# Antibody Fv variants against a Rhizobium/Agrobacterium histidine kinase

Target histidine kinase, possibly a single domain: MQSIHRPDGDPTLDNAVEAIRPSFDDLVSLANVRVEAAAGPDMPEVFVALARRAESMGWTLDVAEEAIRKLAHELLGARGAFLD

Starting Fv, with each chain numbered sequentially: VH: QVQLVQSGAEVKKPGASVKVSCKASGYSFDIYAIHWVRQAPGQGLEWMGRILPRYTTAKYAPRLQDRVTMTRDTSTSTVYMELSSLRSEDTAVYYCARLNLLVIDEDDDMAYWGQGTTVTVSS VL: DVVMTQSPLSLPVTLGQPASISCKSSQSLLNFLGVTALNWFQQRPGQSPRRLIYKASNRASGVPDRFSGSGSGTDFTLKISRVEAEDVGVYYCMQTTQFPLTFGQGTRLEIK

Predicted starting complex, target first:
């Protein structure tokens, strides 16, 4: 079972992104989901479940969902995400 | 339609390396993982690892992680699996596959496999 | 690693008779999504593997009704209600709850 790190210090969006990234990458590898939907306002149930797992580890749901959207944008948005 | 086409058979000596290619078509290459699975003659299937083409990140089976490298070339929609320090027990058919292993959307229940690449390691 | 154990490893079956293949995992395959992450694959002689069953009991598109999967937790079964000549091959279970992904040893089905 993939583990999501608890907040350590400031529970910022950037810290949430890095805490969730390993689980997001594994889920995308296994689930073959539509990542473009995860980047939008109607997040697929599988990504909502990932956000709730992050919440159970201490992240707020809003921050976890926004972290997942950012990870989805990075996956879809190619070069811009890698350079920043 | 999704298609995975692999490079041709290879014959190698012990201690060499082999690099097998898998060219993907019919879908958005950089989003979906590619898995590598091998099968020694008369043996079962062994998962070797997977690559996420966008991130160039890979997970490898622990038994192989010291010898396997997975890379990709986005411009040709091709992934590569390289196995180094070859031994006779690495003789196998090597498959690439795009697998929907947790089928969340019932309409997308397809698994796509390459045709296989035979690698023979002999003295 | 999750160990997948199949039985029997060799399964001679008379045409038209049922066949049953067991797969046991060393730990539960129920993931955080509530999905049982167990797949069954068929490999006919000389071919790439083909998926039969996903999520333990769902038949993949194009798979005949005579194939069915069941089980939960750690114990799973693939059944063929009436074996046909085209069913000759090796059957693998595969877990996808965690990396490394692992297969059972395979069950070779033959017509006797």
């Amino acid at each position: 079972m993939q583990s999501i790190h608890r907040p350590d210090g400031d529970p910022t969006l950037d810290n949430a992104v890095e805490a969730i990234r390993p689980s997001f990458d594994d889920l995308v590898s296994l689930a073959n989901v539509r990542v473009e939907a995860a980047a939008g306002p109607d997040m697929p149930e599988v990504f909502v479940a990932l956000a709730r797992r992050a919440e159970s580890m201490g992240w707020t749901l809003d921050v976890a969902e926004e972290a997942i959207r950012k990870l989805a944008h990075e996956l879809l948005g190619a070069r811009g995400a890698f350079l920043d | 339609q999704v298609q995975l086409v692999q490079s041709g058979a290879e014959v190698k000596k012990p201690g060499a390396s082999v690099k097998v290619s898998c060219k993907a078509s019919g879908y958005s290459f950089d989003i979906y993982a590619i898995h590598w699975v091998r099968q020694a003659p008369g043996q079962g299937l062994e998962w070797m690892g997977r690559i996420l083409p966008r991130y160039t990140t890979a997970k490898y089976a622990p038994r192989l992680q010291d010898r396997v490298t997975m890379t990709r070339d986005t411009s040709t929609s091709t992934v590569y699996m390289e196995l180094s320090s070859l031994r006779s027990e690495d003789t196998a058919v090597y498959y690439c596959a795009r697998l929907n292993l947790l089928v969340i959307d019932e309409d997308d229940d397809m698994a796509y496999w390459g045709q296989g690449t035979t690698v023979t390691v002999s003295s | 690693d999750v160990v997948m154990t199949q039985s029997p490893l060799s399964l001679p079956v008379t045409l038209g008779q049922p066949a049953s293949i067991s797969c046991k995992s060393s730990q539960s395959l129920l993931n955080f999504l509530g999905v049982t992450a167990l797949n069954w694959f068929q490999q006919r002689p000389g071919q790439s593997p083909r998926r039969l069953i996903y999520k333990a009991s769902n038949r993949a598109s194009g798979v005949p009704d005579r194939f069915s999967g069941s089980g939960s937790g750690t114990d799973f079964t693939l059944k063929i209600s009436r074996v046909e000549a085209e069913d000759v091959g090796v059957y693998y279970c595969m877990q996808t709850t965690q990396f490394p992904l692992t297969f059972g040893q395979g069950t070779r089905l033959e017509i006797k």

All structures and binding outcomes here are computer predictions from a modelled interface, not measurements.

## Design 1

Heavy Ala33→Leu + heavy Leu102→Tyr gave far lower predicted affinity than the starting Fv, which remained the incumbent. Ala33 in CDR-H1 had rested against target Ser29. Leu102 in CDR-H3 had covered target Leu30 and Ala31, sharing a backbone hydrogen bond with the former. The variant could not be placed reliably on the target. Two larger side chains may have crowded this patch, but their effects were not separated.

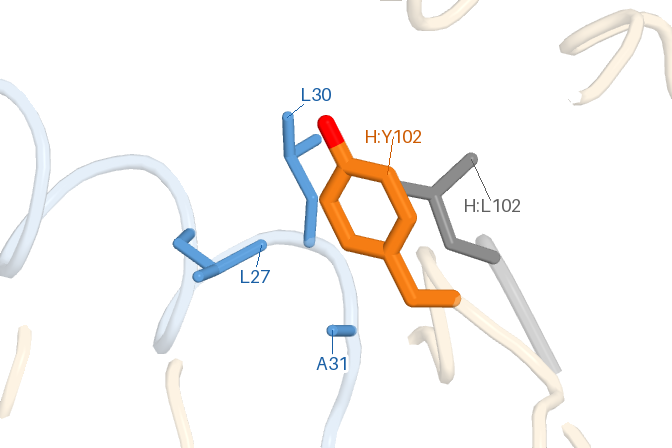
Heavy Leu102→Tyr overlaid on the starting pose, with the old side chain in gray, the new one in orange, and target Leu27, Leu30 and Ala31 in blue. Only one of the repeated predictions is pictured each time, with dashes for its possible hydrogen bonds; the text follows the consensus of the predictions, so the two can differ.

## Design 2

Light Leu33→Phe + light Leu101→Ile left predicted affinity about the same, and neither was kept. In CDR-L1, phenylalanine retained the contact with target Val46 and also reached Met1, Leu27 and Ala49. In CDR-L3, isoleucine lost hold of target Leu30. The binder shifted, gaining a salt bridge from heavy Arg54 to target Glu36 but losing the hydrogen bond from heavy Asp108 to target Asn32. Gains and losses plausibly cancelled.

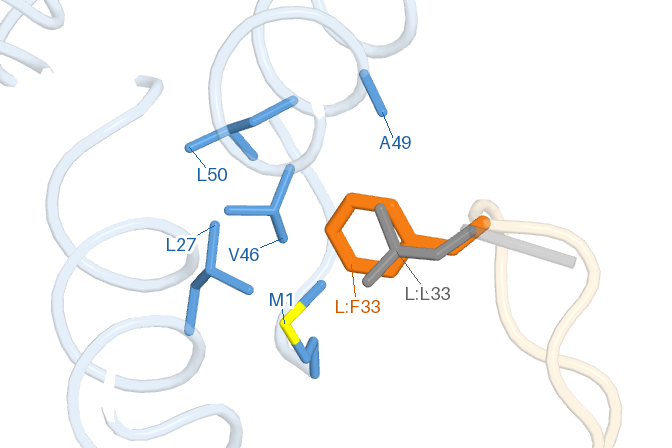
Light Leu33→Phe with target Met1, Leu27, Val46 and Ala49.

## Design 3

With light Thr96→Ala, the Fv was predicted to bind more tightly and became the incumbent. This CDR-L3 position only grazed target Leu30 before and after, while heavy Leu52 picked up a contact with target Val28. Removing a branched, polar side chain may have let the loops settle differently, though the local contacts did not explain the gain.

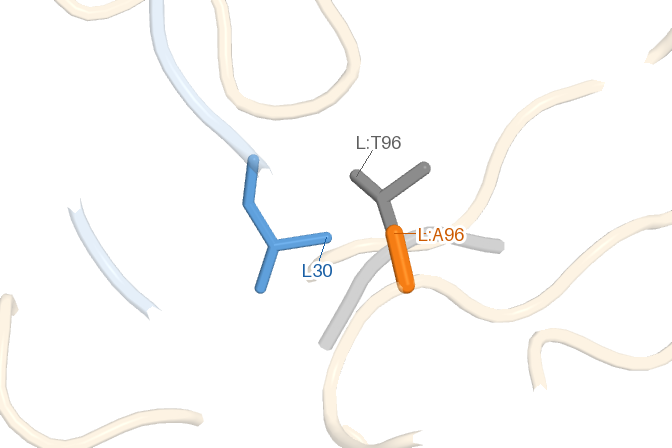
Light Thr96→Ala beside target Leu30.

## Design 4

The predicted effect of heavy Leu52→Ser was neutral, so the incumbent stood. Leucine in CDR-H2 had lain against target Val28 and Ser29, whereas serine hydrogen-bonded to Asp25 on the same helix. The polar contact apparently made up for the lost packing.

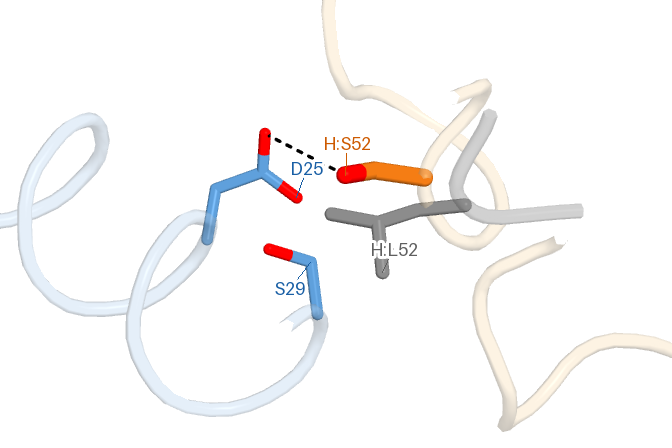
Heavy Leu52→Ser near target Asp25 and Ser29, with the previous binder overlaid on the new pose.

## Design 5

Light Thr97→Asn made no appreciable difference to predicted affinity and was not retained. Both residues joined CDR-L3 to target Met1 through a hydrogen bond between backbones. That bond uses no side-chain atoms, which probably explains why another small polar residue served equally well.

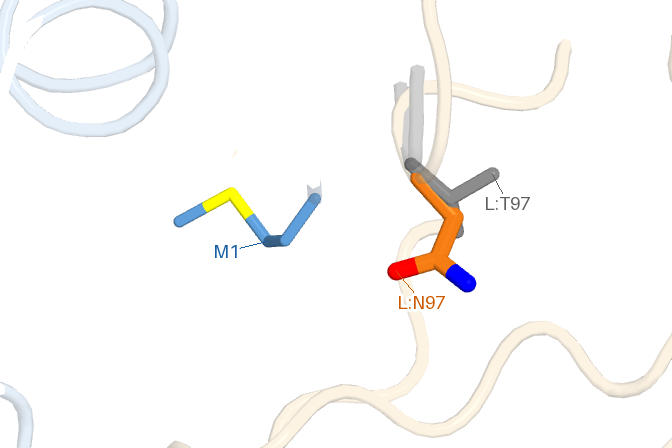
Light Thr97→Asn beside target Met1.

## Design 6

Heavy Ala33→Leu + heavy Asp108→Ala was predicted to bind more weakly than the incumbent and was set aside. Alanine had only brushed target Ser29, while leucine pressed against Ser29, Leu30 and Ala31 and made a backbone hydrogen bond to target Asn32. However, CDR-H3 lost two hydrogen bonds: Asp108 to target Asn32, and the backbone link from Leu102 to target Leu30. Bulk at heavy 33 may have displaced that loop, which would also fit design 1, but neither design tested it alone.

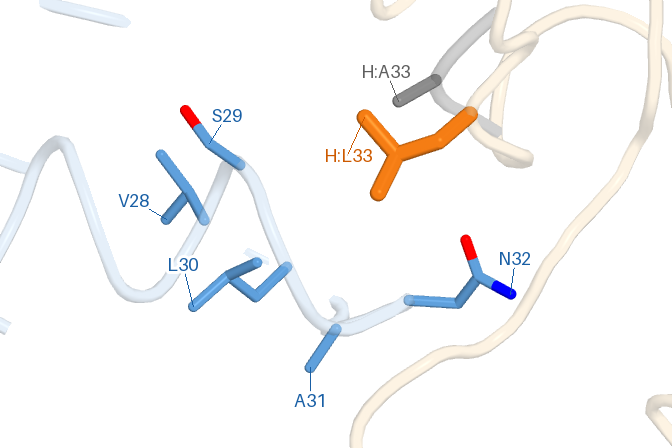
Heavy Ala33→Leu with target residues Val28 through Asn32.

## Design 7

Predicted affinity was far lower for heavy Tyr55→Thr + heavy Leu99→Thr, and both were dropped. Tyr55 in CDR-H2 had leaned on target Leu75, while Leu99 in CDR-H3 had scarcely reached target Asn32. No dependable binding arrangement emerged. Losing the aromatic contact, disturbing CDR-H3, or both could have been responsible.

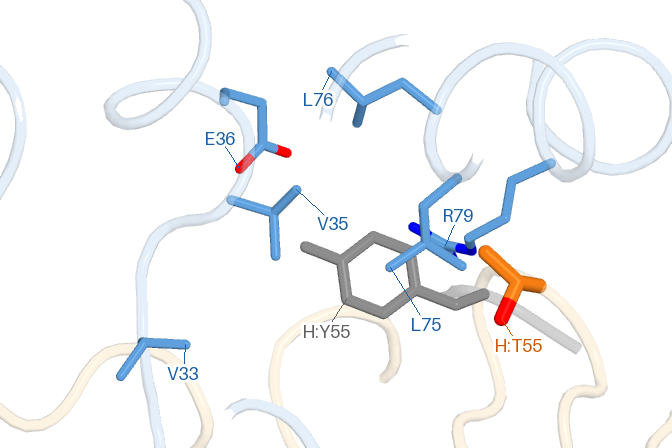
Heavy Tyr55→Thr overlaid on the incumbent's pose, near target Val35, Glu36, Leu75 and Leu76.

## Design 8

Heavy Leu101→Phe + light Phe32→Arg had a negative predicted effect, leaving the incumbent in place. Heavy Phe101 preserved the backbone bond to target Leu30 and added packing there. Light Phe32 in CDR-L1 had spanned target Met1, Ala49, Leu50 and Arg53. In a shifted pose, arginine packed only against Met1, hydrogen-bonded to its backbone, and brought a positive charge close to target Arg53. Lost aromatic packing and charge repulsion offer a likely explanation, although the heavy substitution may have contributed.

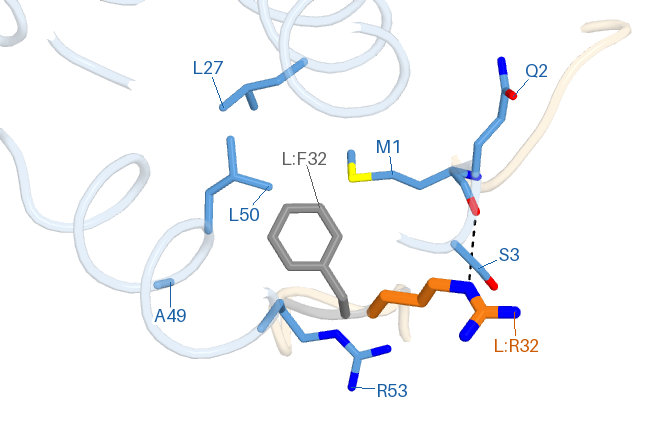
Light Phe32→Arg with target Met1, Ala49, Leu50 and Arg53.

## Design 9

With heavy Leu99→Arg, the Fv was predicted to bind far more weakly, so leucine stayed. The original residue had made only glancing contact with target Asn32, yet the variant had no trustworthy placement. This suggests that Leu99 supports the shape of CDR-H3, a role poorly suited to a long, charged side chain.

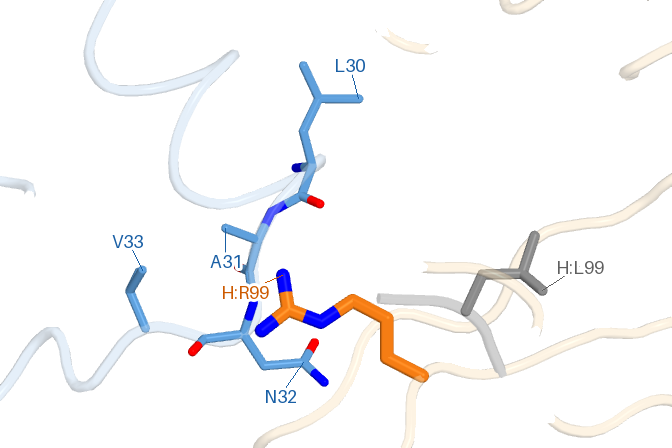
Heavy Leu99→Arg overlaid on the incumbent's pose, near target residues Leu30 through Val33.

## Design 10

Heavy Thr56→Arg + light Leu33→Lys lowered predicted affinity and was not carried forward. Arginine gave a previously unengaged CDR-H2 position a contact with target Phe82, and lysine exchanged packing on target Val46 for a salt bridge with Glu45. The binder moved, breaking the salt bridge between heavy Lys59 and target Asp26, separating heavy Asn100 from target Asn32, and putting heavy Arg54 near the like-charged target Arg34. The new contacts seemingly did not repay these costs.

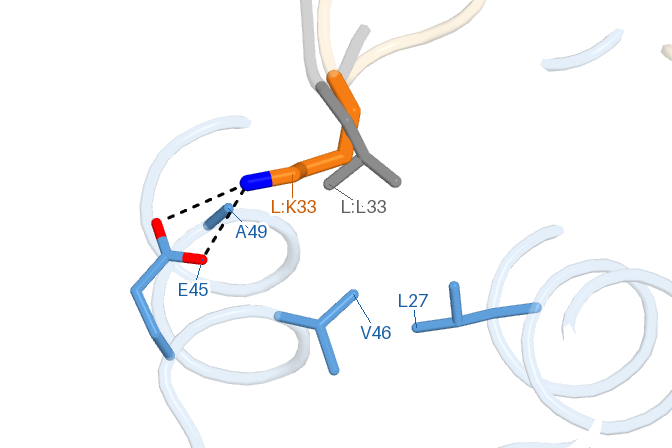
Light Leu33→Lys with target Leu27, Glu45, Val46 and Ala49.

## Design 11

The predicted effect of heavy Leu101→Asp was strongly negative, and the incumbent held. Leucine had shared a backbone hydrogen bond with target Leu30, but with aspartate no reliable complex was obtained. Since phenylalanine had preserved that bond in design 8, the difficulty was probably the cost of burying a carboxylate in nonpolar surroundings.

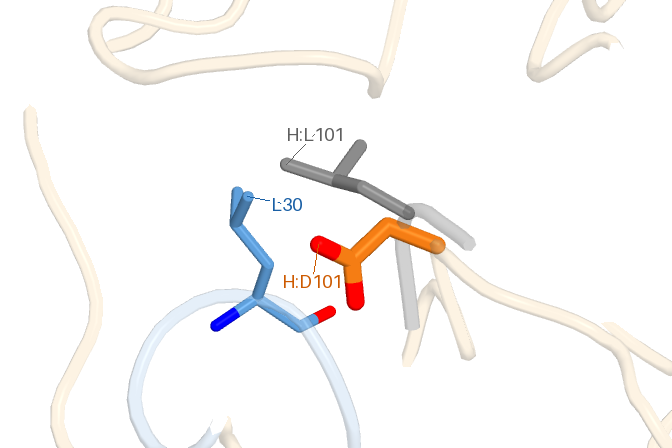
Heavy Leu101→Asp beside target Leu30.

## Design 12

Heavy Leu99→Tyr was predicted to bind more weakly and was discarded. Tyrosine made no persistent target contact. Light Leu101 also came away from target Leu30, although light Phe99 gained a contact with target Ser29. These changes on the other chain again suggested a structural role for heavy Leu99, which a bulkier ring could not fully serve.

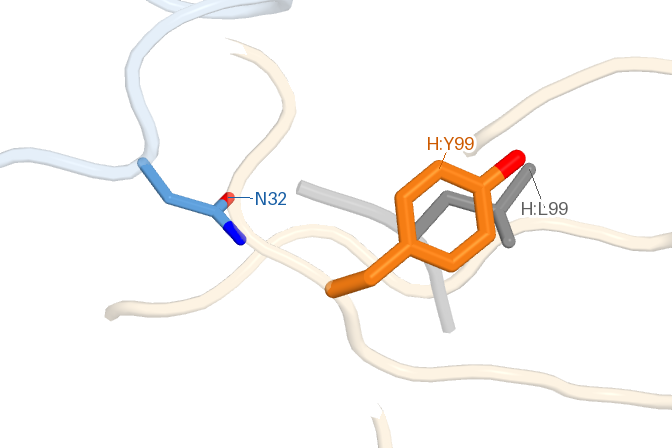
Heavy Leu99→Tyr near target Asn32.

## Design 13

Predicted affinity was essentially unchanged by heavy Thr57→Phe, which was not adopted. Threonine in CDR-H2 had made no lasting contact, and the ring merely skimmed target Asp25. Heavy Ile104 gained a contact with target Ala31 without evident benefit. Position 57 seemed too peripheral for the extra hydrophobic surface to matter.

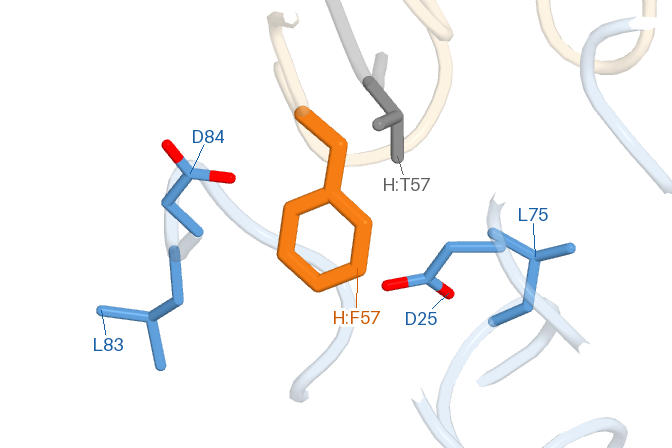
Heavy Thr57→Phe with target Asp25, Leu75, Leu83 and Asp84.

## Design 14

Heavy Leu52→Ile + light Val35→Ile gave far higher predicted affinity, and the pair entered the incumbent. Packing at heavy 52 moved from target Val28 and Ser29 to Asp25. Elsewhere, heavy Tyr55 gained a hydrogen bond to target Asp25, heavy Ile31 met target Leu75, and heavy Ile104 met target Ala31. Light 35 in CDR-L1 had no stable target contact in either form.

Isoleucine branches closer to the backbone than leucine and may have seated CDR-H2 better against the helix. An indirect contribution from light Ile35 remained possible, because neither substitution was tried alone.

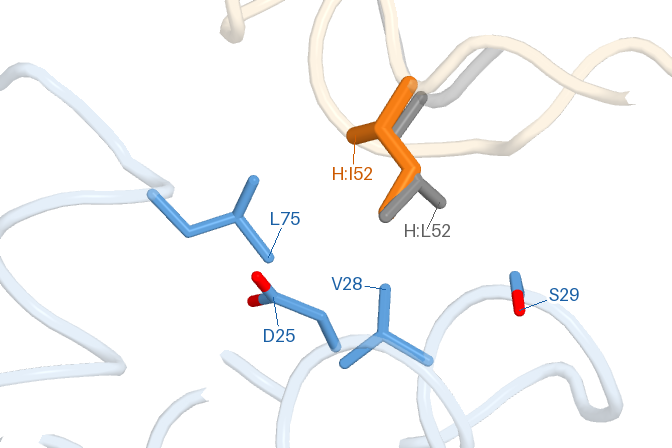
Heavy Leu52→Ile near target Asp25, Val28, Ser29 and Leu75, with the previous binder overlaid on the new pose.

## Design 15

With heavy Asp108→Trp, the Fv was predicted to bind about as tightly as the incumbent, which was kept. Aspartate had touched and hydrogen-bonded to target Asn32, whereas tryptophan formed no consistent contact. The bond therefore appeared dispensable, perhaps because water could replace it. This cast more suspicion on heavy Ala33→Leu in design 6, although the background and the replacement differed.

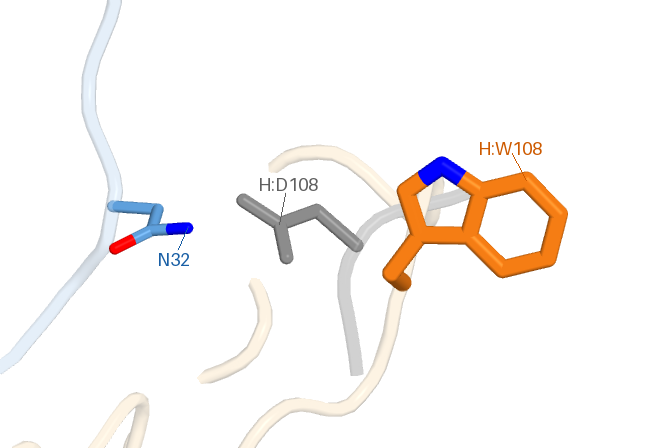
Heavy Asp108→Trp near target Asn32.

## Design 16

Heavy Asp30→Leu had a positive predicted effect and was carried forward. Both side chains at this CDR-H1 position made only marginal contact with target Leu75, so direct packing did not account for the gain. Removing a charge near a hydrophobic patch may have made it easier to exclude water there.

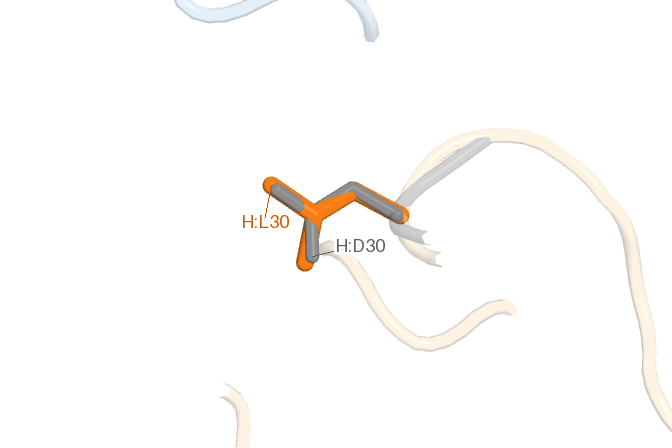
Heavy Asp30→Leu, with no target residue close enough to be drawn.

## The final design and what the target favors

Design 16 was the best overall, with a confidently modelled interface and far higher predicted affinity than the start. It carried heavy Asp30→Leu + heavy Leu52→Ile + light Val35→Ile + light Thr96→Ala.

Final sequence: VH: QVQLVQSGAEVKKPGASVKVSCKASGYSFLIYAIHWVRQAPGQGLEWMGRIIPRYTTAKYAPRLQDRVTMTRDTSTSTVYMELSSLRSEDTAVYYCARLNLLVIDEDDDMAYWGQGTTVTVSS VL: DVVMTQSPLSLPVTLGQPASISCKSSQSLLNFLGITALNWFQQRPGQSPRRLIYKASNRASGVPDRFSGSGSGTDFTLKISRVEAEDVGVYYCMQATQFPLTFGQGTRLEIK

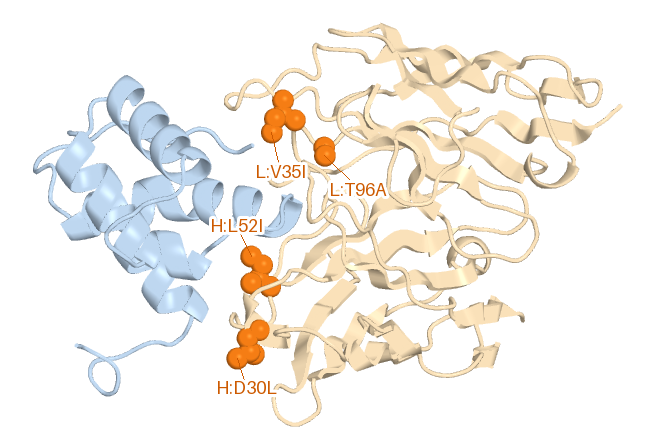
The final complex, with the target in pale blue, the binder in pale orange, and side chains that differ from the start as orange spheres.

The predictions favored a binder centred on the target's helical stretch from Asp25 to Leu30 and the loop after it. Its polar residues took complementary partners: heavy Arg50 and Lys59 formed salt bridges with target Asp26, heavy Tyr55 hydrogen-bonded to target Asp25, and heavy Arg50 and His35 bonded to target Ser29. Target Leu30 took hydrophobic cover from heavy Leu102, light Phe99 and light Leu101, plus backbone bonds from heavy Leu101 and Leu102.

The flanking patches were matched by aromatic and aliphatic side chains. Light Phe32 and Leu33 covered the target helix bearing Val46 to Arg53, while heavy Ile31 and Tyr55 met target Leu75. The retained substitutions suggested that fit around these contacts mattered too: a small residue at light 96, leucine at heavy 30, and the isoleucine pair at heavy 52 and light 35.

On this evidence, the predictions favor keeping heavy 33 small, heavy 99 as leucine, heavy 101 nonpolar, and light 32 and 33 hydrophobic. They argue most clearly against arginine at heavy 99 and aspartate at heavy 101. More tentatively, since those substitutions came in pairs, they argue against extra bulk at heavy 33 and 102, loss of the ring at heavy 55, and positive charge at light 32 or 33.